A tryptophan on a β-strand is the only aromatic residue in this binding site, where it keeps company with arginines, acidic residues and small hydrophobic side chains. The target is an ACT domain-containing protein from Verrucomicrobiota, possibly just one domain of it, and the binder is a 120-residue nanobody. Every structure and binding outcome here is computed rather than measured.

Target sequence: MKLISIVTESRDGVTAEIAALLGENDINIESLDAEEANGTDVVTLSVDHYNRALQVLRDGGWNAVSEDAMLVRVRDEPGALARVAKRFLDAGVTVHSIRIVQRGGNWGVIAVSADPIEDARALVKDNLLTE

Starting nanobody: QVKLQQSGGGLVQPGGSLRLSCAASESIDDFNRMGWYRQAPGNQRELVATITFNGRTDYADSVKGRFTISRDNAKNTVYLQMNNLEPGDTAVYYCNLPEPLGSPSDESYWGQGTQVTVSS

Structure prediction before any mutation:
């Protein structure tokens, strides 16, 4: 079962807003879990219409991330993404995309799609927002 | 630039307990990983325990079930609760905060070291 992650600043009502948006678009939520870490909410959910849900969430202004990407906490400063990308390159891991999904304080959250994914996760295991 | 001040070590009998503290001069919220290492005379420094920014912990097999790493972000302090101590736990213990992922340097910050001695 494929999961969607939504990364946002922590606030009340996040899950209710997400559920309302999906319900208004005739998308059933099969599971929903929410975690808070250092002022960031990560809502993880599964739905009956995966690709359509991604589109609906993004059109609604939500930072929706597909299951194939891992969420990594990094230092938020110039050159940080390049240094992270070089870490993968030096280890022989192919990075398909890196996308900033949140910024806050001295850190940011990036969504990384890379292959082999298990090698990529090992390189940044201490920085993963989710297991 | 970050200074780590350790406390809490000492001499204890087998089966005893100690709690080590490592107070940082800056916010530990800005670090992805915090850890404890130990070094006995004539040995290389070995990893004992780590805790991540979101609370995930990992332990060396030799201490699993006996030691607990924790943190208090309000006090910028990392702790190591050591229970059921054995003579093999005798070492100098060091706390460690590596620079966050994406930083321009790969530096690590180390505490000054705390002696733990377990003897009958």

Numbering is sequential along each chain, rather than following an antibody scheme. At the start, the binder's CDR1 meets target R73, N106, D126 and N127, its CDR2 lies along target residues 125 to 129, and its CDR3 reaches target R75 and the helix bearing R83. Each round makes changes to the template, the best design so far, and is judged against it. Changes are always in the binder.

Problem: What happens with D30L in CDR1 and L101G in CDR3?

Solution: The pair is expected to reduce affinity. In the template, D30 hydrogen-bonds to target N106, while L101 nestles against target V74, V84, R87, V124 and N127. The variant cannot be placed reliably. Glycine would leave that largely hydrophobic patch uncovered, a plausible cost, though D30L may contribute.

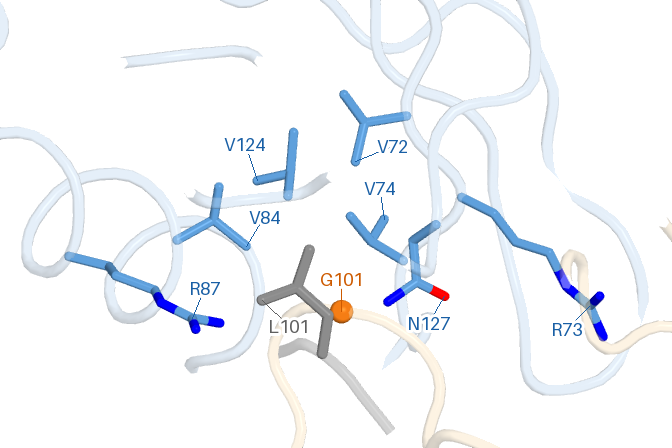
L101G near target V74, V84 and V124, with the old side chain gray, the new one orange and target residues blue. Each close-up shows one of several predicted models, with close polar atoms joined by dashes; only those that persist from model to model count as bonds in the text.

Problem: How does the starting design fare with D30S in CDR1 and T52I in CDR2?

Solution: The calculation favors this pair, which becomes the template. S30 gives up the hydrogen bond to target N106, and I52 only grazes target L128 and L129, where threonine rested on target D126. Binder N32, however, gains hydrogen bonds to the backbone of target D126 and L128, while binder F53 leaves target residues 127 to 129. The benefit may come from this resettling of the loops.

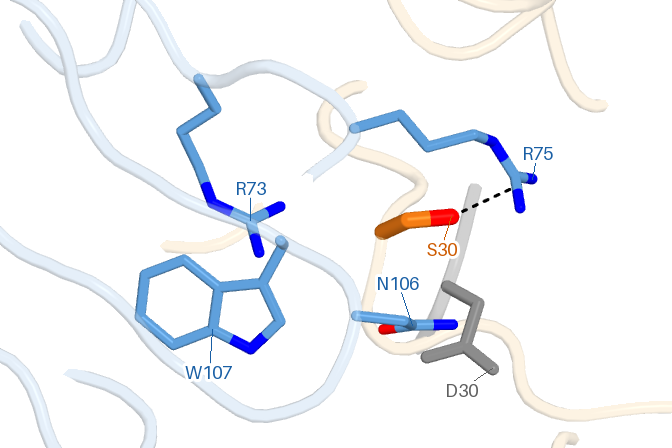
D30S beside target R73, R75, N106 and W107.

Problem: What follows from F53N in CDR2 with G102T in CDR3?

Solution: A large reduction in affinity is expected, and no dependable pose emerges. The template's F53 lies against target N38, R73 and W107, a surface that asparagine would cover poorly. The backbone of binder G102 hydrogen-bonds to target R83, and a branched threonine may crowd that approach.

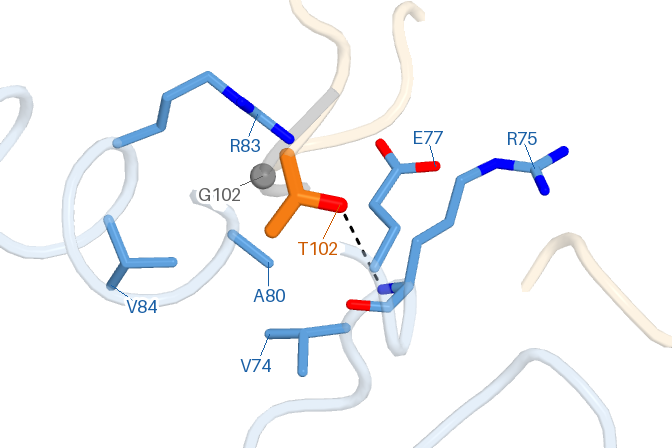
G102T near target A80, R83 and V84.

Problem: What is the effect of N54A in CDR2 with E99P in CDR3?

Solution: These changes are expected to enhance affinity greatly, and both enter the template. A54 surrenders hydrogen bonds to target E35 and the L129 backbone, keeping only light contact with target A37 and L129. P99 forms a backbone hydrogen bond to target N127, which glutamate merely brushed. Binder I52 now settles on target T130 and E131, and binder R33 bonds to the E131 backbone. Proline may steady CDR3, but the two contributions cannot be separated.

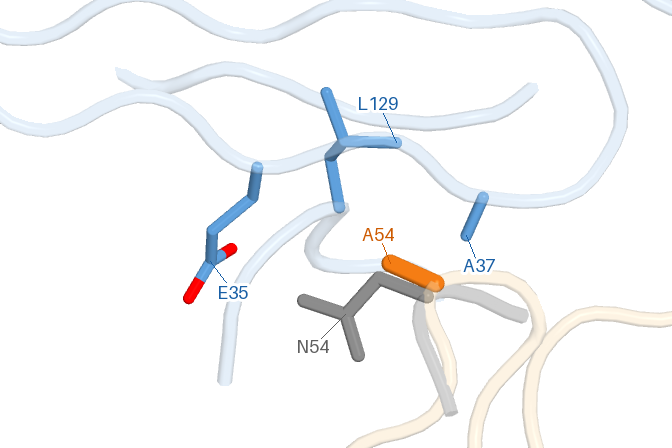
N54A beside target E35, A37 and L129.

Problem: Where do D29Q in CDR1 and G102F in CDR3 lead?

Solution: The calculation strongly disfavors them. Both original residues make hydrogen bonds through their backbones, D29 to target R73 and G102 to target R83. The variant's placement is uncertain, but a phenyl ring may well be too bulky so close to the target helix.

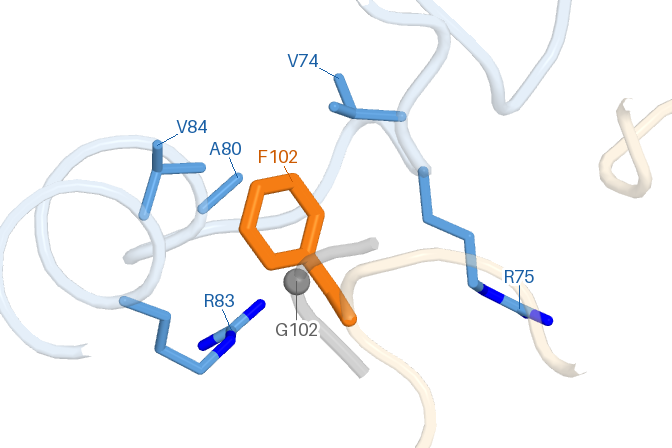
G102F near target A80, R83 and V84.

Problem: What comes of adding glutamates through N32E in CDR1 and I52E in CDR2?

Solution: Affinity is expected to fall sharply. E32 gains a salt bridge with target R73 but loses the hydrogen bonds to the backbone of target D126 and L128. E52 trades packing on target T130 and E131 for a hydrogen bond to T130, and binder R33 loses its salt bridge with target D126. Unlike asparagine, charged glutamate cannot donate a side-chain hydrogen bond, and the nearby acidic residues may repel it.

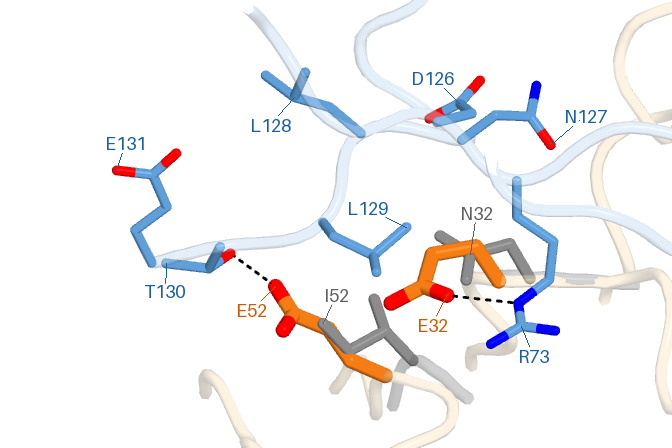
N32E and I52E with target R73 and residues D126 to E131.

Problem: How do R33K in CDR1 and P100Y in CDR3 compare with the template?

Solution: They are disfavored by the calculation. K33 keeps the salt bridge with target D126 but loses arginine's hydrogen bonds to the backbone of target K125, D126 and E131. Y100 rests on target R75, as proline does, and adds a hydrogen bond to target E77. That gain apparently fails to cover the losses.

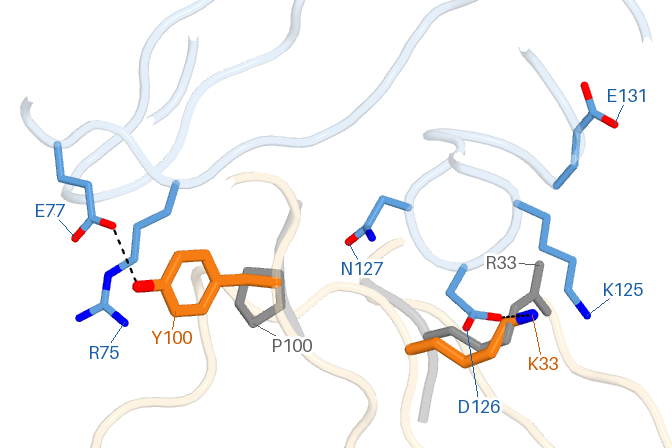
R33K and P100Y with target R75, E77, K125, D126 and E131.

Problem: What happens when S30D restores the original aspartate alongside F31L, both in CDR1?

Solution: The pair is expected to reduce affinity substantially. D30 recovers its hydrogen bond to target N106, but L31 lacks the backbone bond that F31 makes to target R73. Binder I52 also leaves target T130 and E131. Phenylalanine may support the loop's shape, although the aspartate could share responsibility.

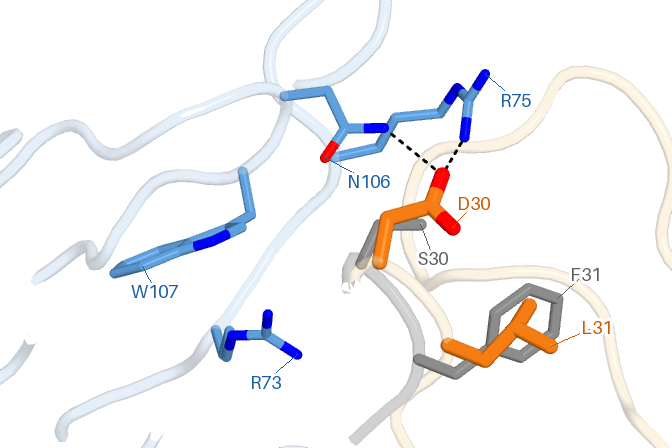
S30D and F31L near target R73, R75, N106 and W107.

Problem: What do F53Y in CDR2 and P104K in CDR3 do?

Solution: The calculation disfavors the combination. Y53 retains contact with target N38 and R73 but no longer packs against target W107. K104 only skims target R83, on which proline sits. The added hydroxyl may shift the ring, and lysine brings positive charge toward an arginine.

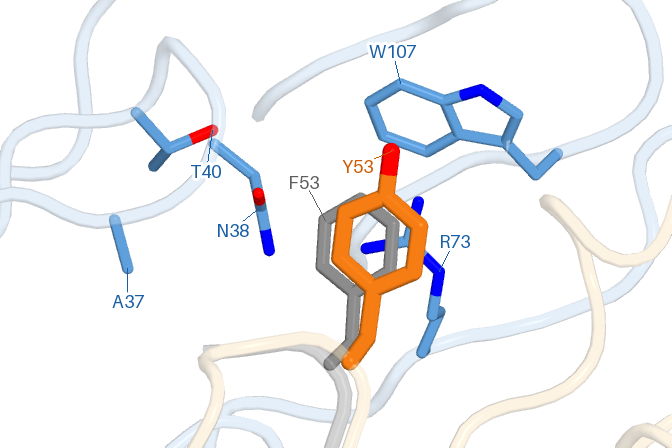
F53Y beside target N38, R73 and W107.

Problem: How does the template respond to N32F in CDR1 with P98L in CDR3?

Solution: Much lower affinity is expected, with no trustworthy pose. Phenylalanine cannot reproduce the side-chain hydrogen bonding of N32 along the target backbone at D126 and L128. Leucine replaces a rigid proline resting on target D126 and may loosen CDR3.

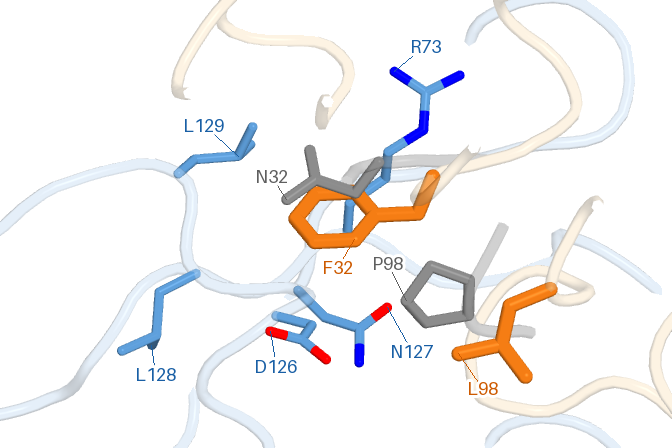
N32F and P98L near target R73, D126, N127 and L128.

Problem: What if R33K is paired with D106N in CDR3?

Solution: This pairing is expected to reduce affinity. K33 again holds the salt bridge with target D126 while losing the bonds to the target backbone. Neutralizing binder D106 removes its salt bridge with target R87. Both rounds with K33 suggest that arginine's branched set of hydrogen-bond donors matters beyond its charge, though neither tests it alone.

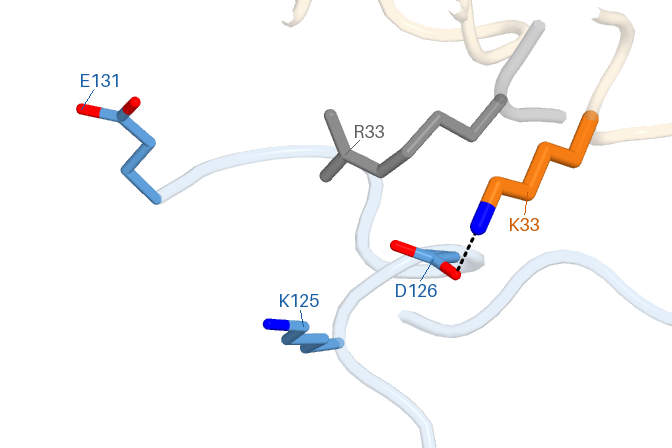
R33K beside target K125, D126 and E131.

Problem: What results from D29T and N32R, both in CDR1?

Solution: The calculation heavily disfavors this variant and cannot settle on a pose. D29 bonds through its backbone to target R73, and N32 fits between target R73 and N127. Arginine is much longer and would put like charges together. Since glutamate and phenylalanine also fare poorly at binder position 32, a compact amide seems the best fit.

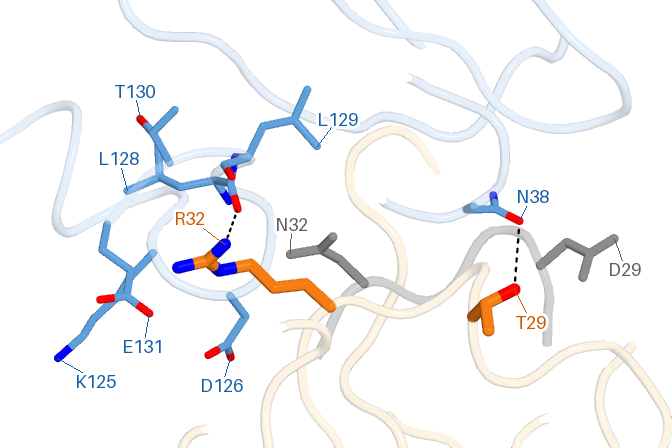
N32R and D29T, with target N38, D126, L128 and L129 among the residues drawn.

Problem: How do F53D in CDR2 and L101Q in CDR3 perform?

Solution: A steep drop in affinity is expected, and the binding pose is unresolved. Aspartate removes the ring lying on target R73 and W107. Glutamine puts a polar amide where leucine meets target V72, V74, V84 and V124. Either could cost important hydrophobic contact.

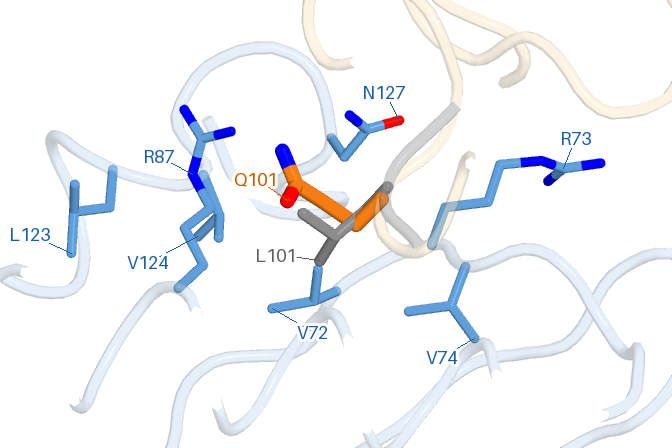
L101Q near target V72, V74, V124 and N127.

Problem: What is the outcome of A54M in CDR2 with P100G in CDR3?

Solution: The pair is strongly favored by the calculation and becomes the template. Where alanine hardly reaches the target, M54 spreads across target E35, E36, A37, T40, V42 and L129. G100 keeps only faint contact with target R75, on which proline packs. Flexible, nonpolar methionine filling unused space is the likelier explanation, though glycine may also help CDR3 adjust.

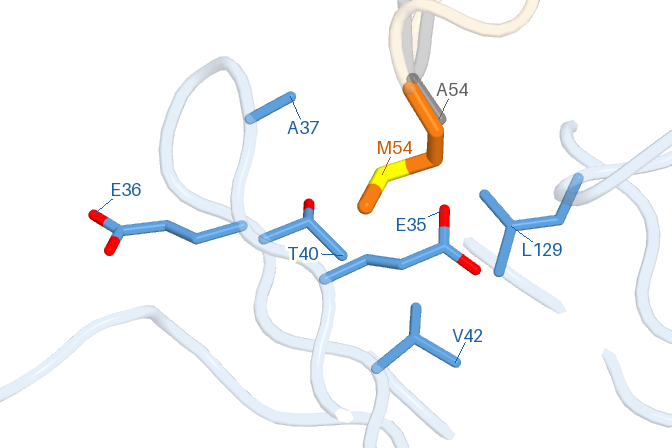
A54M among target E35, E36, A37, T40, V42 and L129.

Problem: What follows from R56L in CDR2 with G102A in CDR3?

Solution: These changes are expected to reduce affinity. L56 leans on target E131 but loses arginine's hydrogen bond to the target T130 backbone. A102 keeps its backbone bond to target R83 and adds contact with target A80, yet binder P104 leaves R83 and binder P99 loses its bond to target N127. Even a methyl group may displace CDR3.

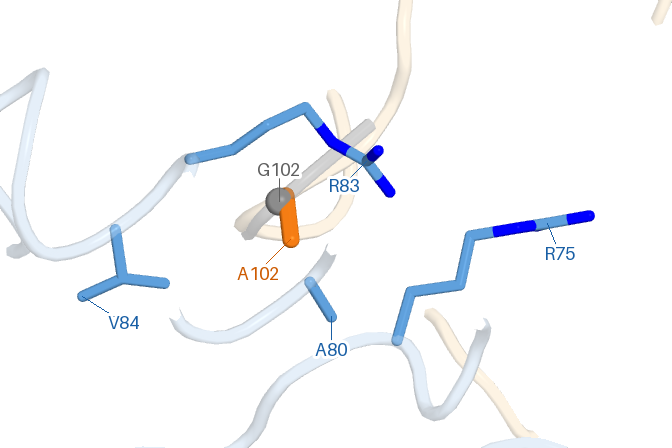
G102A beside target A80, R83 and V84.

Problem: What do F53Q and M54K do together in CDR2?

Solution: They are strongly disfavored by the calculation, which finds no reliable pose. Glutamine removes the aromatic contact with target W107. Lysine could in principle pair with target E35, but it would bring a charge toward target V42 and L129, where methionine packs.

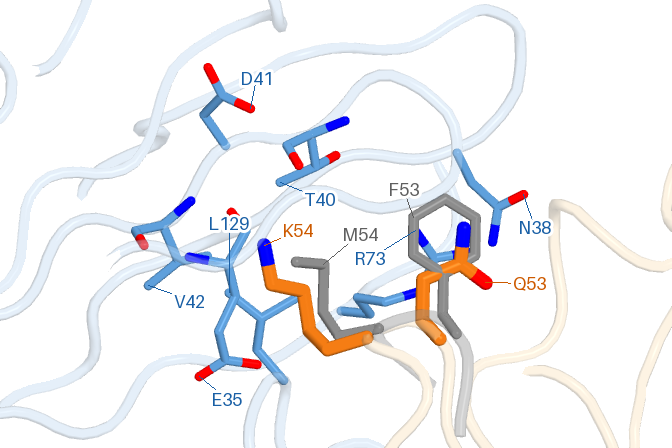
M54K and F53Q, laid onto the template's pose, near target E35, N38, V42, R73 and L129.

The best design overall carries D30S, T52I, N54M (by way of alanine), E99P and P100G. It is expected to have much higher affinity than the starting nanobody, and its interface is predicted with confidence.

Final nanobody: QVKLQQSGGGLVQPGGSLRLSCAASESIDSFNRMGWYRQAPGNQRELVATIIFMGRTDYADSVKGRFTISRDNAKNTVYLQMNNLEPGDTAVYYCNLPPGLGSPSDESYWGQGTQVTVSS

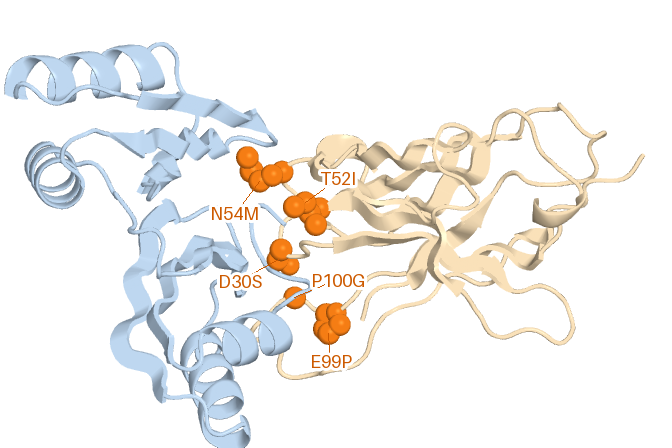
The final complex, with the target pale blue, the binder pale orange and the side chains that differ from the start as orange spheres.

Because changes come in pairs, preferences at single positions remain inferences. The predictions favor hydrophobic anchors on the binder: leucine at 101 against the target's valines, phenylalanine at 53 against target R73 and W107, and methionine at 54 beside target A37, V42 and L129. They also favor hydrogen bonds to the exposed backbone of target residues 125 to 131, supplied by binder N32, R33 and R56, with R33 also pairing with target D126 and binder I52 covering target T130 and E131.

Around these, the favored binder keeps D29, S30 and F31 in CDR1, prolines at 98, 99 and 104, and glycines at 100 and 102. The predictions argue against polar replacements for the anchors, any side chain at binder position 102, bulk or charge at 32, and giving up bonds to the target backbone for a new salt bridge.